A nanobody against a dinitrogenase iron-molybdenum cofactor biosynthesis domain

The starting design is a nanobody of 124 residues, modelled with all three CDR loops against its target, a dinitrogenase iron-molybdenum cofactor biosynthesis domain-containing protein from Desulfosarcina. Nothing here is measured in a lab: the structures and the effects all come from prediction.

Target: MTKIAIPTFRKRVSPVFDTCKHMLVINCKNGSEVGRESIFLDNMTLNERCRIIENLGVTVIICGGISEAFGKILKCVKIELTNGIAGEVEDVLSAYLDGCLDTPKFYMPGFNPNGERK

Starting design: QVQLVESGGGLVQAGDSLTLSCAASGRTDDIRAMGWFRQHPGKEREFVASIRVALGKPYYADSVKGRFTISRDDVKNMVYLQMNSLKPEDTAVYYCAALNSPRILKSVSDVDYWGQGTQVTVSS

Predicted starting complex, target first:
Amino acid sequence: MTKIAIPTFRKRVSPVFDTCKHMLVINCKNGSEVGRESIFLDNMTLNERCRIIENLGVTVIICGGISEAFGKILKCVKIELTNGIAGEVEDVLSAYLDGCLDTPKFYMPGFNPNGERK
Amino acid sequence: QVQLVESGGGLVQAGDSLTLSCAASGRTDDIRAMGWFRQHPGKEREFVASIRVALGKPYYADSVKGRFTISRDDVKNMVYLQMNSLKPEDTAVYYCAALNSPRILKSVSDVDYWGQGTQVTVSS
């Protein structure tokens, strides 16, 4: 069972994780979605957001903008973080599950992914 | 940088089983998939098996499906290839591979980091 968290604004990936009000958590088994729940984050500090993520057992985060400070807080837990993503949540989730998320159509404006490959 | 170190290779008889291990070290936070490729004498490297780190979903080449099993220990940053019912045709140098992108690792062109390889020899 893998839990994927996507900060949301309406039907799109939230442009800012630090202050977003909503986060979708998707439960996956054998690479397929088996459930989902919506988490309300309003008025939570960055540490409280991290604690919720840890307590929910989230191991994957797909998000848009995220501060260096929050990124460092999240590195204290074992999470696969993919930031700089924009798009409709369902398209982004489908692309992630299918191994197709790493394409320019999902990049936030001005995002420069770590393009260095060994 | 990521370093990948293979172990568990050797000489076995046809029909035997063997487990290969790959330890990842360095900047392992960025690894999204790990897998195995092999190189037969005089041939190019070919895909054997891979696993998506976060999803745990495995992928196999048709030639090994049903005989080989890939698995991962997230705590130890280890990936394993259990090879059952080995054939002389499985004789090759086996390479661990890692991919830093959220894609399926199936092609040499997908690989961001290679191990140095471990020899597997299957005698008849």
């Amino acid at each position: 069972m893998t839990k994927i968290a996507i900060p949301t604004f309406r039907k799109r990936v939230s442009p800012v994780f630090d202050t977003c009000k909503h986060m979708l958590v998707i439960n996956c088994k054998n690479g397929s979605e088996v459930g989902r729940e919506s988490i309300f984050l309003d008025n939570m500090t960055l540490n409280e957001r991290c604690r919720i993520i840890e307590n929910l057992g989230v191991t994957v985060i797909i998000c848009g903008g995220i501060s260096e400070a929050f990124g460092k807080i999240l590195k204290c837990v074992k999470i696969e973080l993919t930031n700089g993503i924009a798009g409709e949540v369902e398209d982004v989730l489908s692309a992630y599950l299918d191994g197709c998320l790493d394409t320019p159509k999902f990049y936030m404006p001005g995002f420069n992914p770590n393009g260095e490959r060994k | 940088q990521v370093q990948l170190v293979e172990s568990g290779g050797g000489l076995v008889q046809a029909g035997d089983s063997l487990t290969l291990s790959c330890a990842a070290s360095g900047r392992t936070d960025d690894i999204r998939a790990m897998g195995w490729f092999r190189q037969h004498p005089g041939k190019e490297r070919e895909f054997v098996a891979s696993i998506r780190v976060a999803l745990g979903k495995p992928y196999y080449a048709d030639s090994v499906k049903g005989r080989f099993t890939i698995s991962r220990d997230d705590v130890k940053n280890m990936v394993y290839l259990q090879m059952n019912s080995l054939k002389p045709e499985d004789t090759a140098v086996y390479y661990c591979a890692a991919l830093n992108s959220p894609r399926i690792l199936k092609s040499v062109s997908d690989v961001d980091y290679w191990g140095q390889g471990t020899q597997v020899t299957v005698s008849s």

Numbering runs sequentially along each chain, without an antibody scheme. In CDR1, Arg32 lies against the target's Glu80 and hydrogen-bonds to the backbone of target Leu81, both on a strand. In CDR2, Arg52 hydrogen-bonds to the backbone of the target's helical Tyr96 and Leu97, Leu55 rests on those residues and target Thr2, and Ala54's backbone bonds to that threonine. In CDR3, Pro102 meets target Tyr96, Arg103 lies against target Asp102, and Asp112 forms a salt bridge with target Arg117.

We begin with Arg32→Leu and Asp112→Glu, replacing the partners of the target's Glu80, Leu81 and Arg117. Predicted binding is reduced. Leucine still touches Glu80, but its side chain cannot hydrogen-bond, and Glu112 keeps no steady contact. Either loss could matter.

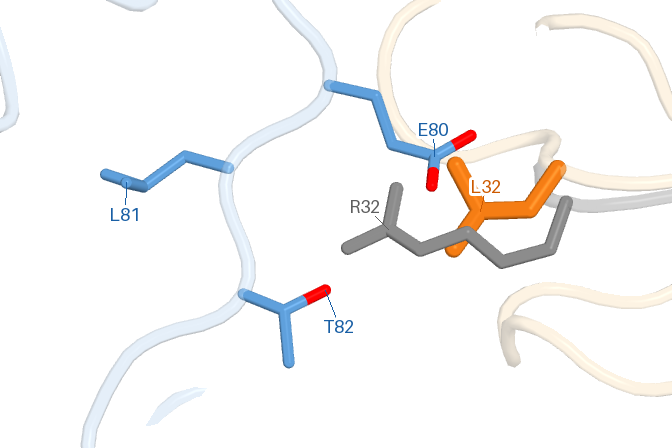
Arg32→Leu beside target Glu80, Leu81 and Thr82, with the old side chain gray, the new one orange and the target's residues blue. Here and below, any dashes link polar atoms that lie close in one sampled model; the discussion ignores those that don't recur across predictions.

Again from the starting design, Gly56→Glu changes a CDR2 residue with no regular partner, and Asp112→Asn changes the partner of target Arg117. This mutant outperforms in silico and becomes the working design. Neither new residue holds a contact, so the gain is unexplained. The salt bridge seems dispensable, however, which points to Arg32 in the previous loss.

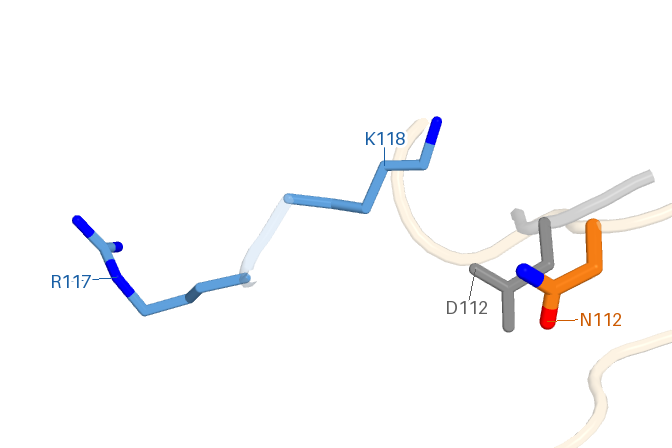
Arg52 aside, Asp112→Asn is shown with target Arg117 and Lys118.

Arg52→Trp and Leu55→Gly alter the CDR2 residues that meet target Tyr96 and Leu97. The pair is predicted to be highly damaging, and the model cannot place the nanobody reliably. Tryptophan probably cannot reproduce arginine's backbone bonds, while glycine leaves no side chain to cover the hydrophobic patch.

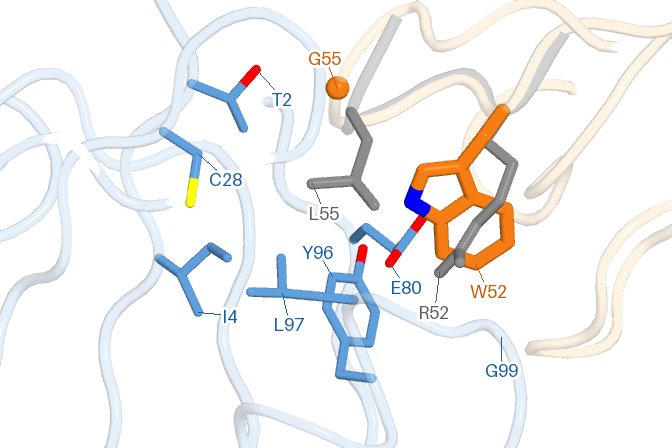
Arg52→Trp and Leu55→Gly laid onto the earlier pose, near target Thr2, Tyr96 and Leu97.

Next, Arg32→Asn changes the contact with target Glu80 and Leu81, while Ser101→His changes a CDR3 residue that grazes target Asp102. The predicted effect is negative. Asn32 hydrogen-bonds to Glu80 but loses Leu81, perhaps for lack of reach, and His101 remains peripheral. A bond from the backbone of framework Asp74 to target Lys78 also disappears.

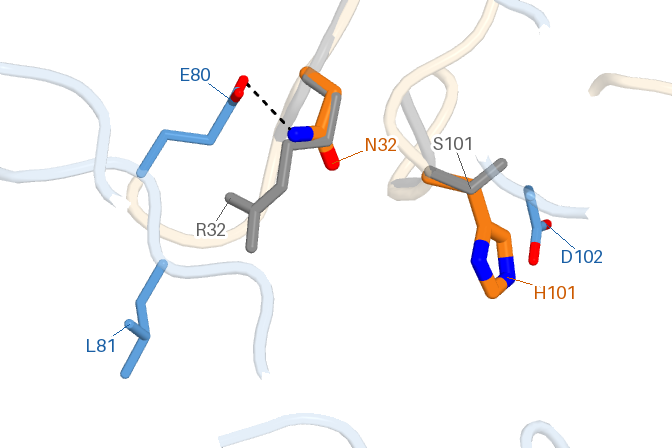
Arg32→Asn and Ser101→His with target Glu80, Leu81 and Asp102.

Glu56→Gly restores the glycine at a noncontacting position, Lys57→Ala shortens a residue brushing target Asn30 and Gly31, and Ile104→Arg replaces one skimming target Asp98 and Gly99. Predicted binding is essentially unchanged, so the working design stays. Arg104 bonds to the backbone of both those neighbors and Leu55 gains target Gly31, but Pro102 leaves target Tyr96 and Asp74 loses target Lys78. Gains and losses may cancel.

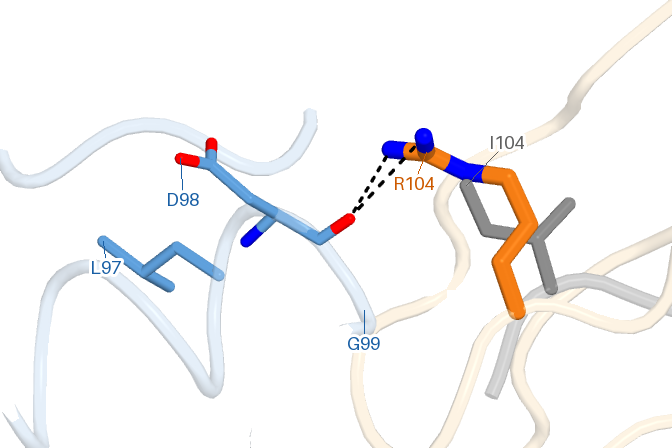
Ile104→Arg beside target Leu97, Asp98 and Gly99.

Now take Ile31→Thr, at a CDR1 position with no steady contact, and Pro102→Thr, where proline leans on target Tyr96. Predicted binding is improved, and both replacements are carried forward. Thr31 stays unengaged and Thr102 keeps the tyrosine contact. The loops may settle more favorably: Arg32 now also makes a salt bridge with target Glu80 and a hydrogen bond to target Thr82, while Arg103 forms a salt bridge with target Asp102.

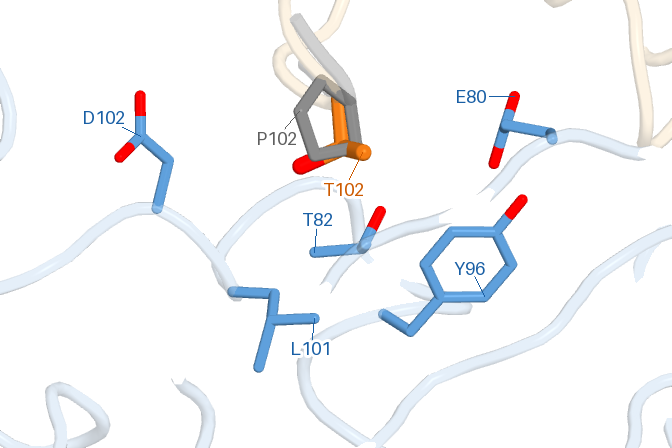
Pro102→Thr among target Glu80, Thr82, Tyr96, Leu101 and Asp102.

Arg32→Asn, Ala54→Phe and Arg103→Tyr together replace both salt-bridging arginines and an alanine lying against target Thr2 and Glu80. This mutant underperforms badly in silico, with no dependable binding position. Removing positive charges opposite acidic residues is a likely cause, and phenylalanine may add crowding.

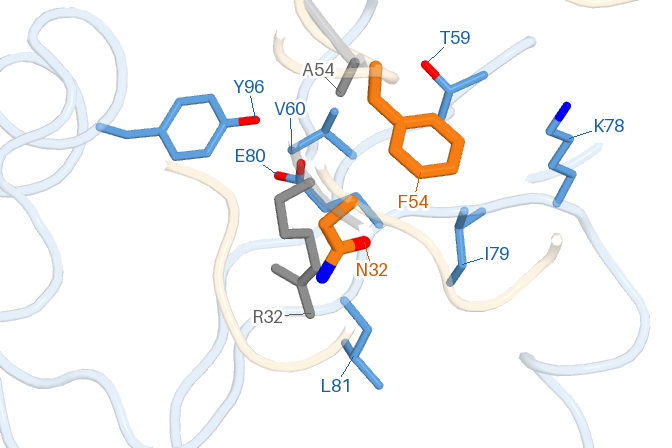
Ala54→Phe and Arg32→Asn near target Val60, Lys78, Glu80 and Leu81.

Arg32→Tyr and Arg52→Thr change the residues bonded to the target's Glu80 strand and Tyr96 helix, respectively. They are expected to hurt greatly, and the placement is again uncertain. Both new side chains can hydrogen-bond, but presumably neither matches arginine's reach and charge.

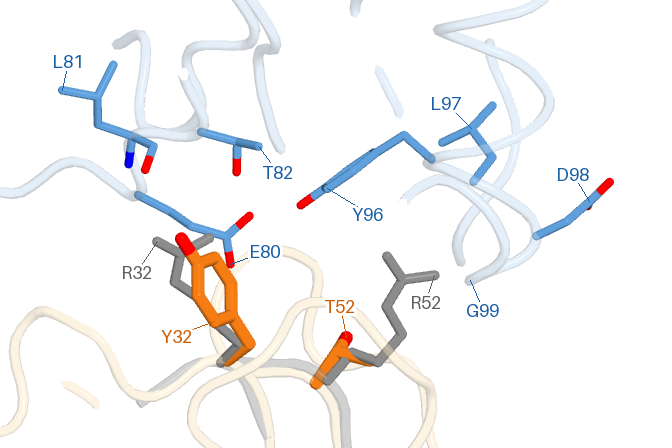
Arg32→Tyr and Arg52→Thr laid onto the earlier pose, with target Glu80, Leu81, Thr82, Tyr96 and Leu97.

Consider Arg32→Gly, opposite the same strand, with Ser101→Arg and Ile104→Val, whose original residues lightly touch target Asp102 and target Asp98 and Gly99, respectively. Predicted binding is sharply reduced. Arg101 gains a salt bridge to Asp102 and a bond to target Asn114, though it sits near the like-charged target Arg117, and Val104 stays marginal. Gly32 scarcely reaches the strand, Arg52 loses target Leu97, and Thr102 trades target Tyr96 for Glu80. A new salt bridge apparently cannot offset this disruption.

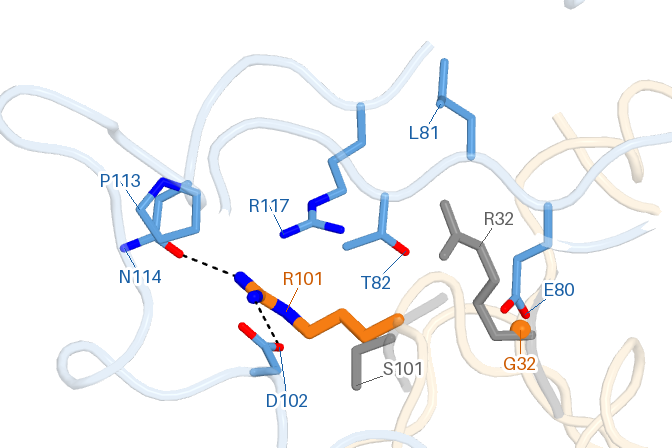
Arg32→Gly and Ser101→Arg with target Glu80, Leu81, Thr82, Asp102, Asn114 and Arg117.

The same positions, with the same original contacts, then receive Arg32→Ile, Ser101→Thr and Ile104→Tyr. The predicted effect is strongly negative, and no trustworthy arrangement emerges. Isoleucine cannot supply arginine's polar bonds, although the CDR3 replacements may contribute too.

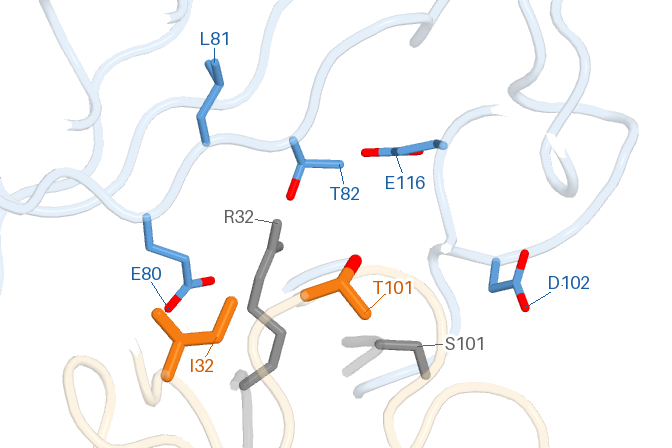
Arg32→Ile and Ser101→Thr near target Glu80, Leu81, Thr82 and Asp102.

Asp30→Gly, at a CDR1 position without a steady partner, accompanies Arg32→Leu, opposite target Glu80, Leu81 and Thr82. The combination is predicted to be damaging. Gly30 makes no lasting contact, and Leu32 only rests on Glu80. Ser101 gains a hydrogen bond to target Asp102, but the lost arginine bonds probably outweigh it.

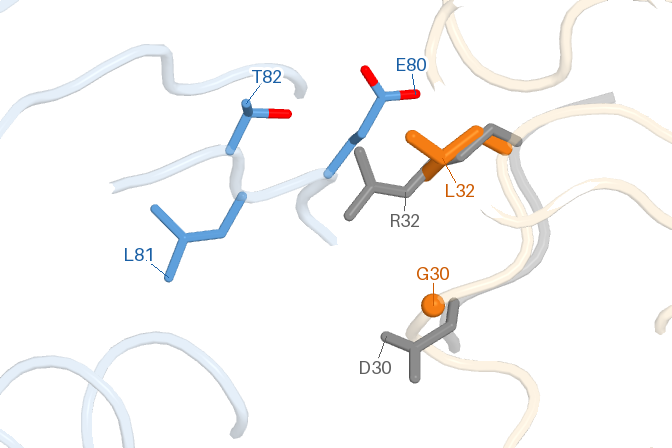
Arg32→Leu and Asp30→Gly with target Glu80, Leu81 and Thr82.

Ala54→Arg and Thr102→Trp enlarge two small residues, the first beside target Thr2 and Glu80, the second on target Tyr96. In silico, the mutant underperforms by a wide margin. The nanobody shifts, with Trp102 now against the target's Thr82, Ile85, Phe111 and Pro113. Arg54 keeps its backbone bond and adds contacts with target Val60 and Lys78, but that lysine shares its charge. The original fit may leave no room for such bulk.

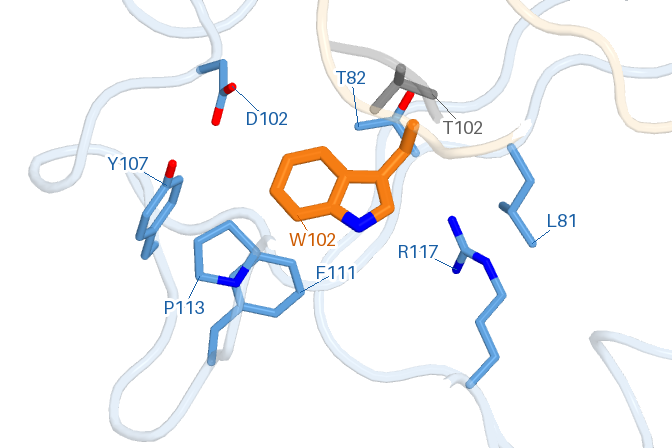
Thr102→Trp, with the old binder laid onto the new pose, near target Thr82, Phe111 and Pro113.

Lys57→Ser and Ile104→Thr change residues at the rim, brushing target Asn30 and Gly31 and target Asp98 and Gly99, respectively. These are expected to hurt. Ser57 loses its light contact, Thr104 retains its own, and Ser101 bonds to target Asp102. Such small differences do not explain the decline.

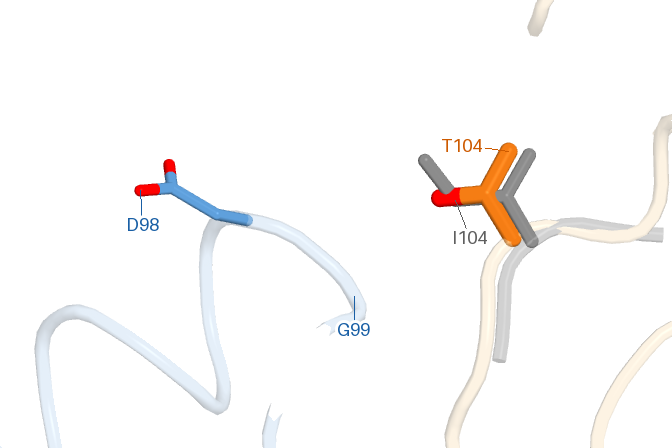
Ile104→Thr beside target Asp98 and Gly99.

Arg52→Leu and Arg103→Gln replace the backbone partner of target Tyr96 and Leu97 and the salt-bridge partner of target Asp102. Predicted binding is greatly reduced. Both new side chains only graze the target. Lys57 picks up the Leu97 backbone, and Ser101 and Thr102 bond to Asp102, but these substitutes appear insufficient.

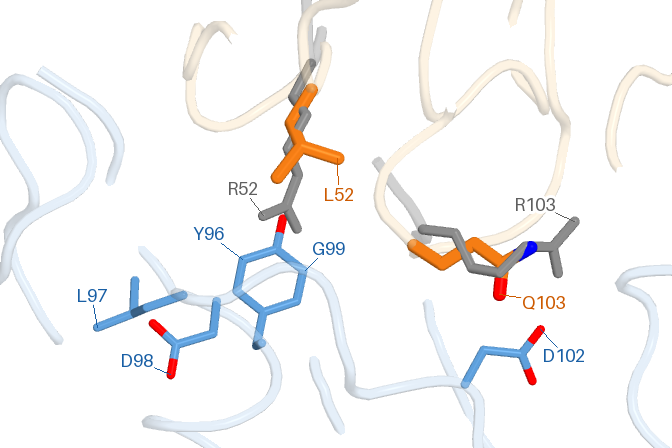
Arg52→Leu and Arg103→Gln with target Tyr96, Leu97, Gly99 and Asp102.

Asp30→Tyr and Ala33→Ser in CDR1, with Pro58→Thr in CDR2, change residues that have no steady target contact. The set is predicted to be advantageous and is kept. None of the new residues binds directly in the model. Ser101 bonds to target Asp102, but it does so in several poorer mutants too, so an indirect effect on loop shape is only a guess.

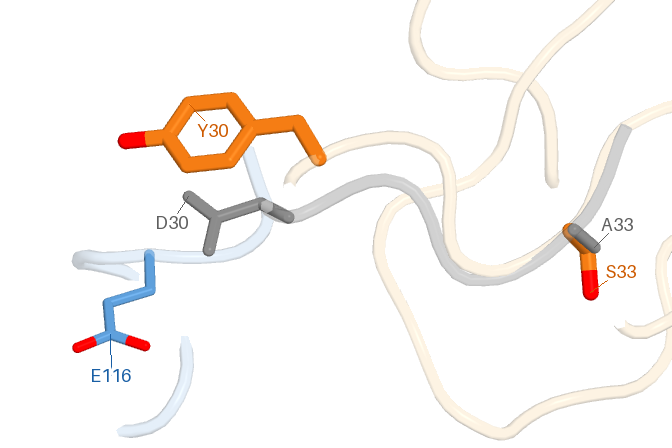
Asp30→Tyr and Ala33→Ser, with target Glu116.

That mutant is the best overall, with a confidently modelled interface and predicted binding far better than at the start. It carries Asp30→Tyr, Ile31→Thr, Ala33→Ser, Gly56→Glu, Pro58→Thr, Pro102→Thr and Asp112→Asn.

Final design: QVQLVESGGGLVQAGDSLTLSCAASGRTDYTRSMGWFRQHPGKEREFVASIRVALEKTYYADSVKGRFTISRDDVKNMVYLQMNSLKPEDTAVYYCAALNSTRILKSVSDVNYWGQGTQVTVSS

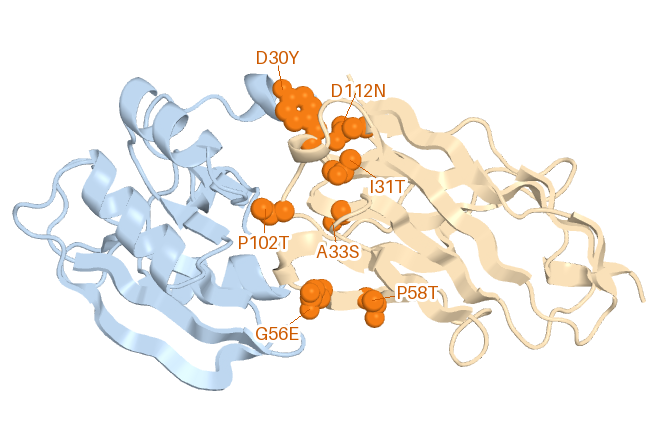
The whole final complex, target pale blue and binder pale orange, with side chains that differ from the start as orange spheres.

So what does this target want? The predictions favor long, positive hydrogen-bond donors: Arg32 for the target's Glu80, Leu81 and Thr82, Arg52 for the backbone of its Tyr96 and Leu97, and Arg103 for its Asp102. Every mutant lacking one of these fares worse, though replacements always come in groups and no single effect is isolated. Around them, the predictions favor hydrophobic Leu55 on target Tyr96 and Leu97, and compact side chains at binder positions 54 and 102. The final model also has Ser101 bonded to target Asp102, Asp74 paired with target Lys78, and Asn100 against target Arg117, which seems to need no acidic partner. Avoid trading away the arginines or crowding the small positions, and look for predicted gains in the loop residues around them.